The target is a hydrogenase formation chaperone of the HypC/HybG/HupF family, from Archaea. Its binding site consists mainly of beta strands that carry hydrophobic and polar side chains, bordered by acidic loop residues and an aromatic patch on a helix.

Target sequence: MKQINAKHLTPHDSGKRIMEQMTPEQYFLRYSFPCAHVLLEMGSIDEKKFEELRQNVLNNKQMDRGELMIIFPSAFRRISEVATKMKKDIWDLDVIKKYFFEQHNDYIEKRDGNYKQFGSHFCDFCKVYKGKVIGKEEDILIVQYGERVRNVLSDILPDAEIGDDVTIHQGFAVEKLE

Starting design, a 77-residue minibinder: MTKEQIKRMLKFLKKEAENKTDLEPFYVDYLQIGKDLWVFVEDGVLRVNDKGKTFDYNDDEERIKAIDELLKKLEEL

This is the structural model for those sequences.
């Protein structure tokens, strides 16, 4: 099928933003949830907490800011640096988006903090990429990003279908892009 | 990923290896199975790292057998 004409699919709202979909807390959890597997493997959270986080992503449930900062301390140290440069609050949605879409991969590439303990394959696996779904089998999506292809779970993005533009992070499709 | 999610991903990788999809240009896959156990597929080579030791498999039957061994090890974790 040909691509839909994009003249009605403009870039992000350039003027007044209407917060209709996700709070900063919900957005943060969606993008950080794939990292919860590392926390589970390290014993920082148990399987019950991991499943709770997964359900909170799926149900767009509001989580406490303090709790998120305790669970994901390295992410918030980095977000604080981004917020300082932008002269904005760490919970400003623009700061969180800038972190995940523009700065996150640079932190990984520089082996910032906790990334220095991991090998190059895992670090590359942790990067956020934009891609296109080119195949689907049950809850597994085949996603093309750049010249590469990766299999990811649709676990937190069950509505993704072939032809959709998505972001991927570790083994998960995270957000459907417009 | 949970243990069950890793199992599903390994079974899918096995299906891809049976169909030789994992040999296609630009195919790249990475899966962490345990703390010191992971698999990486690129350029027609399936590489397993187990406690710092690497094992490369590029034959059709060897790649599939390697994935079966990973599934077995996952059940032991």
């Amino acid at each position: 099928m040909k691509q839909i004409n994009a003249k009605h699919l403009t870039p992000h709202d350039s003027g007044k933003r209407i917060m209709e979909q996700m709070t900063p807390e919900q957005y943060f959890l969606r993008y950080s949830f794939p990292c919860a597997h590392v926390l589970l493997e390290m014993g920082s959270i148990d399987e019950k907490k991991f499943e709770e986080l997964r359900q909170n992503v799926l149900n767009n449930k509001q989580m406490d800011r303090g709790e998120l900062m305790i669970i994901f301390p390295s992410a918030f140290r980095r977000i604080s640096e981004v917020a300082t440069k932008m002269k904005k609050d760490i919970w400003d949605l623009d700061v969180i988006k800038k972190y995940f879409f523009e700065q996150h991969n640079d932190y990984i590439e520089k082996r910032d903090g906790n990334y220095k303990q991991f090998g190059s394959h895992f670090c590359d696996f942790c990067k956020v990429y934009k891609g296109k779904v080119i195949g689907k089998e049950e809850d597994i999506l085949i996603v093309q990003y750049g010249e590469r292809v990766r299999n990811v779970l649709s676990d937190i993005l069950p509505d993704a279908e072939i032809g959709d533009d998505v972001t991927i992070h570790q083994g998960f499709a995270v957000e459907k892009l417009e | 990923m949970t243990k069950e999610q890793i199992k599903r991903m390994l079974k899918f990788l096995k299906k891809e290896a049976e169909n030789k999809t994992d040999l296609e240009p630009f195919y790249v896959d990475y899966l962490q199975i345990g703390k010191d156990l992971w698999v990486f597929v690129e350029d027609g080579v399936l590489r397993v790292n187990d406690k710092g030791k690497t094992f490369d498999y590029n034959d059709d039957e060897e790649r599939i057998k390697a994935i079966d061994e990973l599934l077995k090890k996952l059940e032991e974790l």

In the starting model, the binder's first helix lay across target Ile140, Ile142, Asn151 and Leu153. The loop after it formed backbone hydrogen bonds with target Val149, and binder Tyr30 rested on the aromatic patch of target His121, Phe122 and Phe125. Each variant was made from the template, meaning the best design so far. All structures and outcomes were computed, not measured by experiment.

## Variant 1: Gln5Phe

The binder was altered by Gln5Phe, and its predicted grip on the target was greatly loosened. In the first helix, binder Gln5 had lain against target Leu153 and hydrogen-bonded to target Asp155. Phenylalanine is bulkier and cannot form that bond, but the variant could not be placed reliably on the target, so the cause remained uncertain.

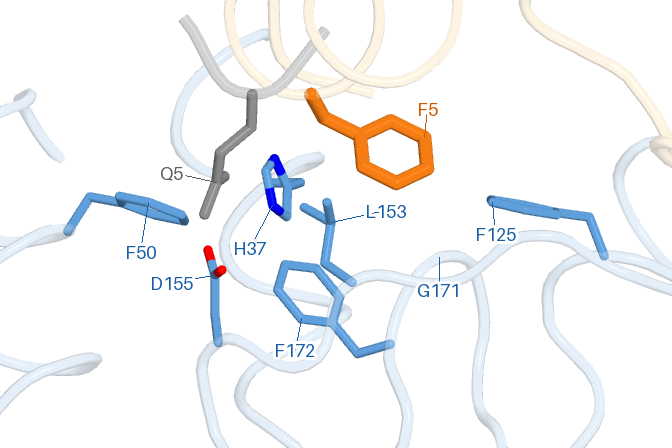
Gln5Phe is shown with the old side chain in gray, the new one in orange, and target residues including Leu153, Asp155 and Phe172 in blue. Each close-up shows one of several predicted models, with close polar atoms joined by dashes; a bond that most other predictions lack is treated as absent in the text.

## Variant 2: Met1His

The consequence of Met1His was weaker predicted binding. The binder's terminal methionine had nestled against target Leu153, Gly171 and Phe172, whereas histidine lost touch with Gly171. A flexible, nonpolar chain probably fitted this hydrophobic spot better than a polar ring.

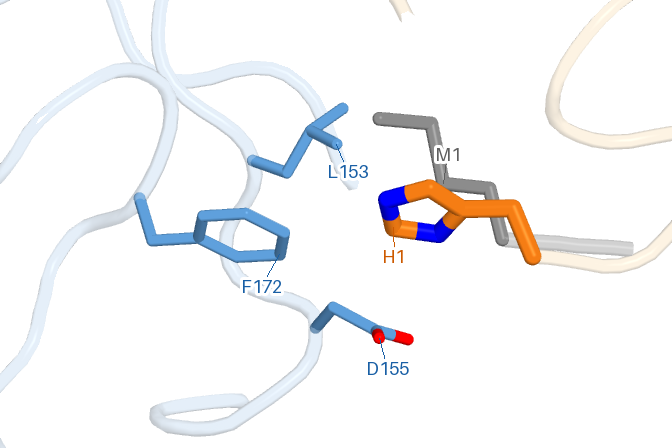
Met1His is shown near target Leu153, Asp155 and Phe172, with the old binder laid onto the new pose.

## Variant 3: Phe12Leu+Tyr27Leu+Val28Pro

With the template as the baseline, Phe12Leu+Tyr27Leu+Val28Pro lowered predicted affinity. Binder position 12 lost target Ile140, and position 27 lost its hydrogen bond to target Asn151. Binder Pro28, lacking an amide hydrogen, gave up the backbone bond to target Val149. The binder shifted and formed new salt bridges, but its Asp29 came close to the like charge of target Asp124. No single replacement could be blamed.

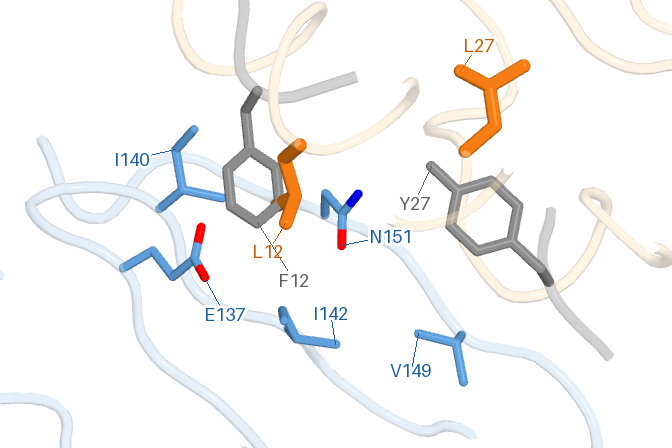
Phe12Leu and Tyr27Leu are shown with target Glu137, Ile140, Ile142, Val149 and Asn151.

## Variant 4: Phe12Asp+Val28Ala+Asp29Leu

Altering the binder by Phe12Asp+Val28Ala+Asp29Leu loosened its modelled grip severely. No dependable complex emerged. Binder Phe12 had covered target Ile140 and Ile142, a surface ill suited to a charged aspartate. Trimming binder Val28, which had leaned on target Arg148, or losing the polar Asp29 may also have mattered.

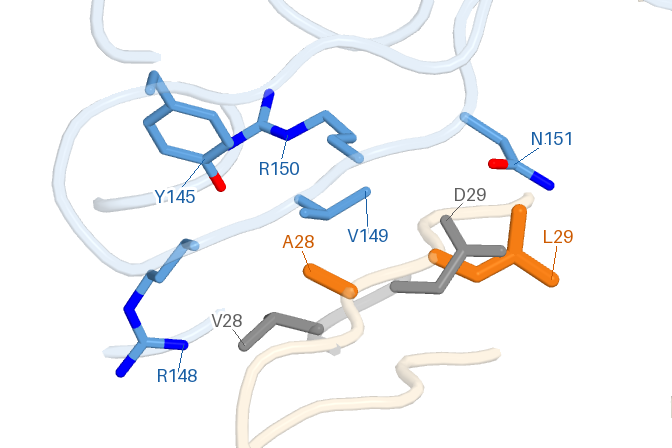
Val28Ala and Asp29Leu are shown with target Tyr145, Arg148, Val149, Arg150 and Asn151.

## Variant 5: Phe12Val

Phe12Val resulted in weaker computed binding. From the first helix, the binder's phenylalanine had spanned target Glu137, Ile140, Ile142 and Asn151, while valine reached only Ile140. Among other adjustments, binder Met9 lost target Leu153. Valine was probably too short to cover this stretch of sheet, and its branched shape is also less suited to a helix.

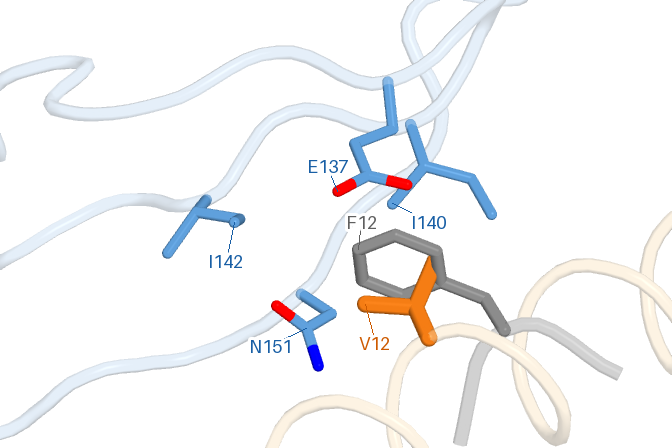
Phe12Val is shown with target Glu137, Ile140, Ile142 and Asn151.

## Variant 6: Lys15Glu+Val28Pro+Tyr30Trp

Relative to the template, Lys15Glu+Val28Pro+Tyr30Trp sharply lowered expected affinity. The binding arrangement was uncertain, leaving only the old contacts as clues. Reversing the charge of binder Lys15 would turn its salt bridge with target Glu137 into repulsion. Proline could disrupt backbone pairing with target Val149, and tryptophan might crowd the aromatic patch.

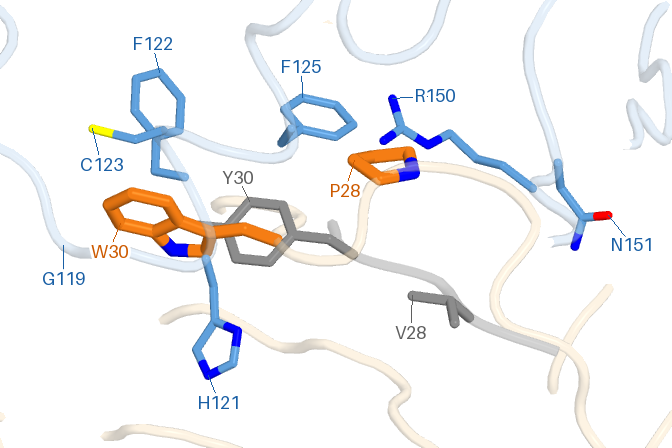
Tyr30Trp and Val28Pro are shown near target His121, Phe122, Phe125 and Asn151, with the variant laid onto the earlier design's pose.

## Variant 7: Met1His+Glu16Gly+Asp29Pro

The binder received Met1His+Glu16Gly+Asp29Pro, and its predicted grip became far looser. It found no convincing position on the target. Met1His had already been unfavorable alone. Glycine removed the side chain that bonded to target Asn151 and may have destabilized the binder's helix, while proline may have distorted its first strand.

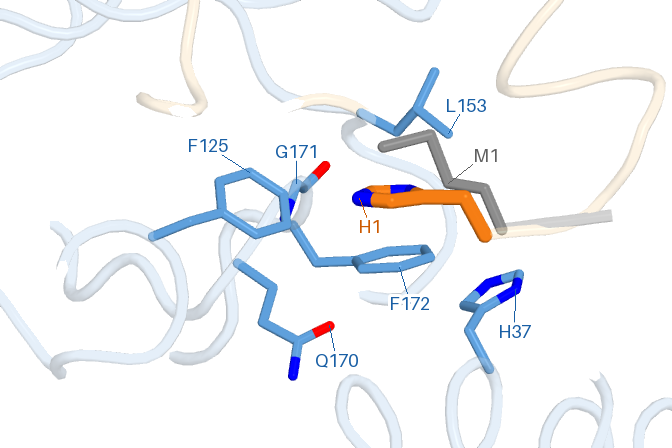
Met1His is shown near target Leu153, Gly171 and Phe172, with the variant laid onto the earlier design's pose.

## Variant 8: Glu16Asp

The effect of Glu16Asp was weakened binding in the model. Binder Glu16 had reached from the first helix to hydrogen-bond with target Asn151, but aspartate made no lasting contact. Since the charge was unchanged, the shorter reach was the likely cause. New contacts elsewhere, with target Val149 and His121, did not compensate.

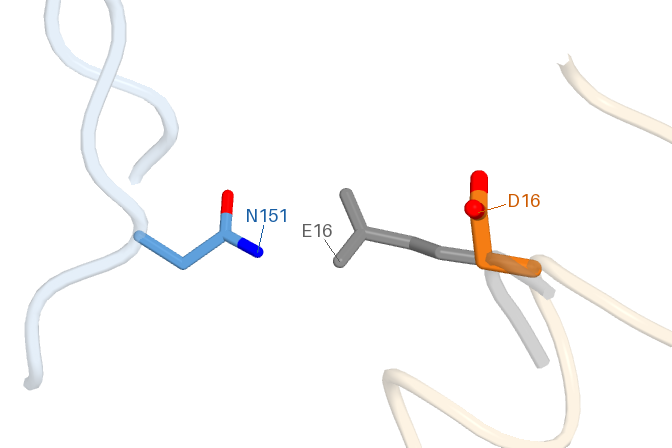
Glu16Asp is shown with target Asn151.

## Variant 9: Tyr27Lys

Compared with the template, Tyr27Lys raised predicted affinity. In the binder's loop, lysine kept the hydrogen bond to target Asn151 and also settled against target Val149. Nearby, binder Asp29 gained a hydrogen bond to the backbone of target Asn151. Lysine's flexible hydrocarbon stem and polar tip may have suited these neighboring nonpolar and polar residues. This variant became the template.

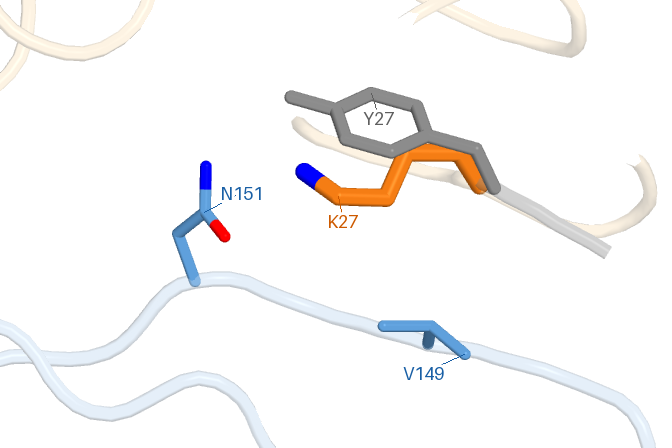
Tyr27Lys is shown with target Val149 and Asn151.

## Variant 10: Arg8Asn+Asp29Glu+Phe40Ser

The new template was altered by Arg8Asn+Asp29Glu+Phe40Ser, which greatly loosened its computed grip. No trustworthy model of the complex resulted. In the template, binder Arg8 had formed a salt bridge with target Asp139, binder Asp29 had bonded to target Asn151, and binder Phe40 had rested on target His121. The lost charge, added length and missing ring could each have contributed.

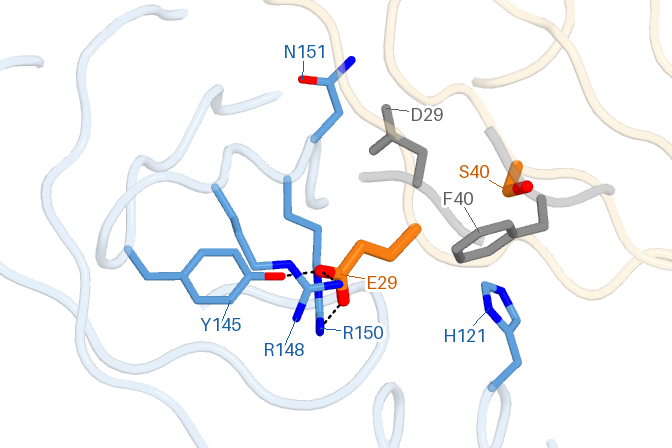
Asp29Glu and Phe40Ser are shown with target His121, Tyr145, Arg148, Arg150 and Asn151.

## Variant 11: Phe26His+Lys27Arg+Tyr30Lys

The consequence of Phe26His+Lys27Arg+Tyr30Lys was much weaker predicted binding. Binder His26 still met target Glu147 but lacked the backbone bond to target Val149, and binder Arg27 only grazed that strand. Binder Lys30 kept target Phe122 and Phe125 but lost His121. Poorer contact at both the strand and the aromatic patch probably added up.

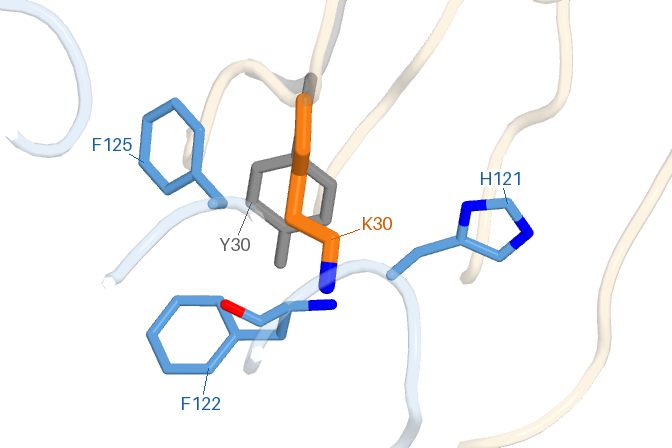
Tyr30Lys is shown with target His121, Phe122 and Phe125.

## Variant 12: Gln5Glu+Phe12Ser+Lys15Ile

Against the template, Gln5Glu+Phe12Ser+Lys15Ile lowered modelled affinity. Binder Glu5 gained a hydrogen bond to target His37 and a salt bridge with target Arg54, but sat near the negative target Asp155. Binder Ser12 bonded to target Asn151 while losing Ile142 and Glu137, and binder Ile15 could not keep the salt bridge to target Glu137. The new polar contacts apparently did not repay these costs.

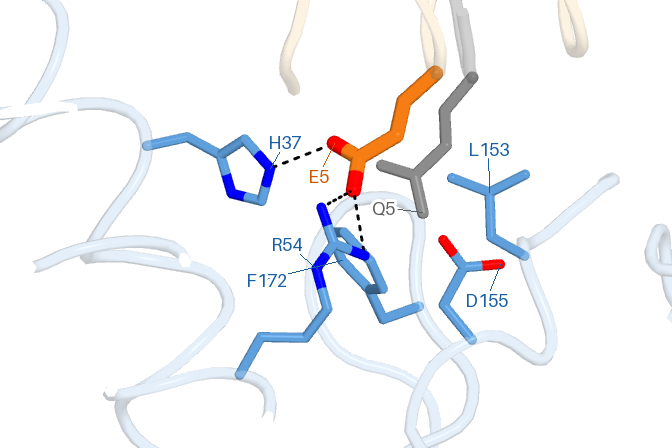
Gln5Glu is shown with target His37, Arg54, Leu153, Asp155 and Phe172.

## Variant 13: Lys11Glu+Leu23Tyr+Phe40Tyr

Changing the binder by Lys11Glu+Leu23Tyr+Phe40Tyr tightened its predicted grip. In the binder's loop, Leu23 had made no consistent contact, whereas the larger tyrosine reached target Ile142 and Val149. Binder Tyr40 lay on target His121 as phenylalanine had, and binder position 11 had no stable partner before or after. The added hydrophobic contact was a plausible explanation, although no variant isolated it. All three replacements were carried into the new template.

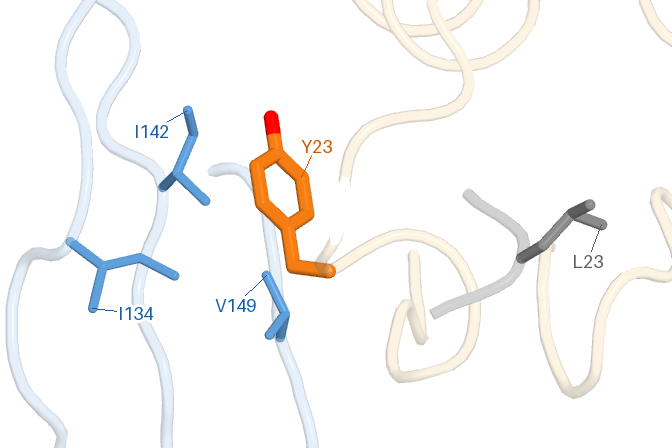
Leu23Tyr is shown near target Ile134, Ile142 and Val149, with the old binder laid onto the new pose.

## Variant 14: Phe12Pro

Phe12Pro led to far weaker computed binding. Proline kept none of the ring's contacts, and the losses spread: binder Lys15, Glu16 and Tyr23 parted from target Glu137, Asn151 and Ile142, respectively. Besides removing a large side chain, proline probably distorted the helix, which would explain why it fared worse than valine had.

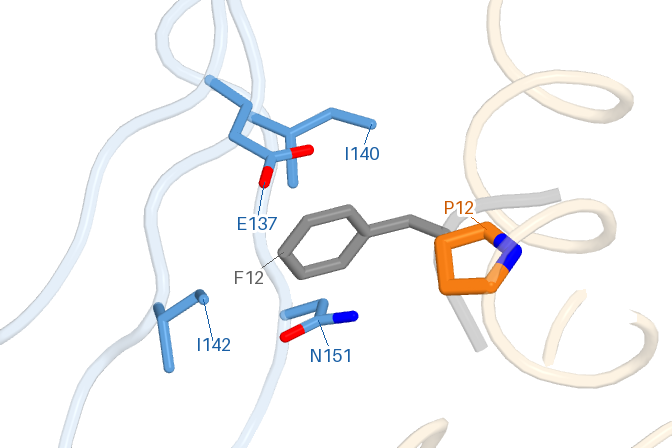
Phe12Pro is shown with target Glu137, Ile140, Ile142 and Asn151.

## Variant 15: Tyr40His

With the template as the baseline, Tyr40His reduced expected affinity. On the binder's second strand, histidine stayed against target His121 and added a hydrogen bond to it, while binder Phe26 gained contact with target Glu147. These contacts did not explain the decline.

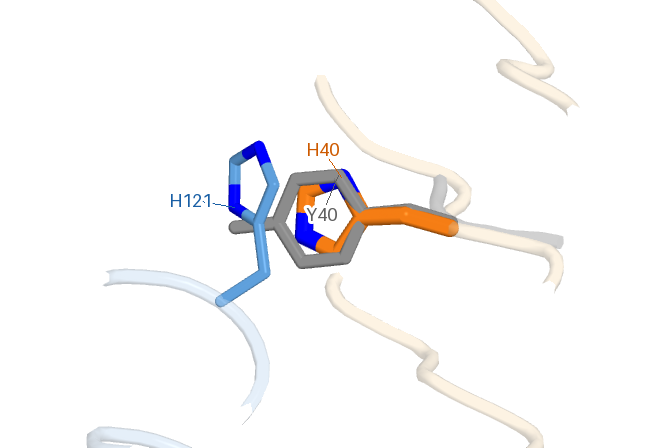
Tyr40His is shown with target His121.

## The resulting design and its lessons

The best design was variant 13, which differed from the start by Lys11Glu+Leu23Tyr+Tyr27Lys+Phe40Tyr. It was predicted to bind far better than the starting design, and its interface was modelled with confidence.

Final sequence: MTKEQIKRMLEFLKKEAENKTDYEPFKVDYLQIGKDLWVYVEDGVLRVNDKGKTFDYNDDEERIKAIDELLKKLEEL

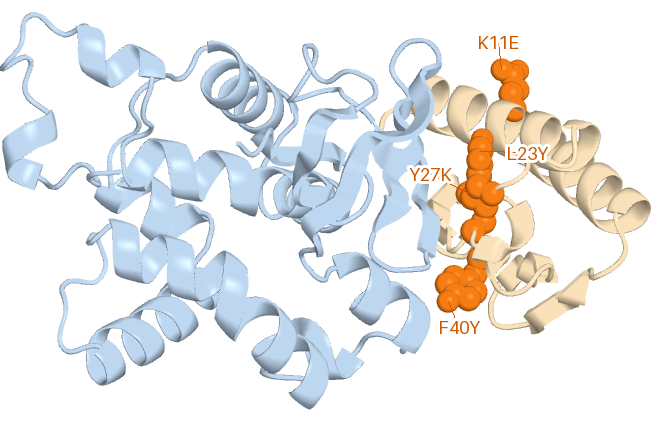
The whole final complex is shown with the target in pale blue, the binder in pale orange, and the side chains that differ from the start as orange spheres.

Along the binder's first helix, the predictions favored a large aromatic residue at position 12, covering target Ile140 and Ile142. Every variant that replaced Phe12 fared worse. They also favored methionine at binder position 1 and glutamine at 5, both beside target Leu153, and a glutamate at 16 long enough to reach target Asn151. Binder Arg8 and Lys15 complemented target Asp139 and Glu137, though neither was tested alone.

In the binder's loop and strands, the favored design paired the backbone of positions 26 and 28 with target Val149, and set Lys27 and Tyr23 against that same residue. Binder Asp29 bonded to the backbone of target Asn151, while the rings of binder Tyr30, Trp38 and Tyr40 met the aromatic patch.

The predictions disfavored shortening side chains that reached the target, phenylalanine at binder position 5, and histidine at 1 or 40. Every variant that put proline into the interface also lost ground. An extra hydrogen bond or salt bridge did not guarantee improvement: the predicted gains came when hydrophobic contact was added and the existing interface was largely preserved.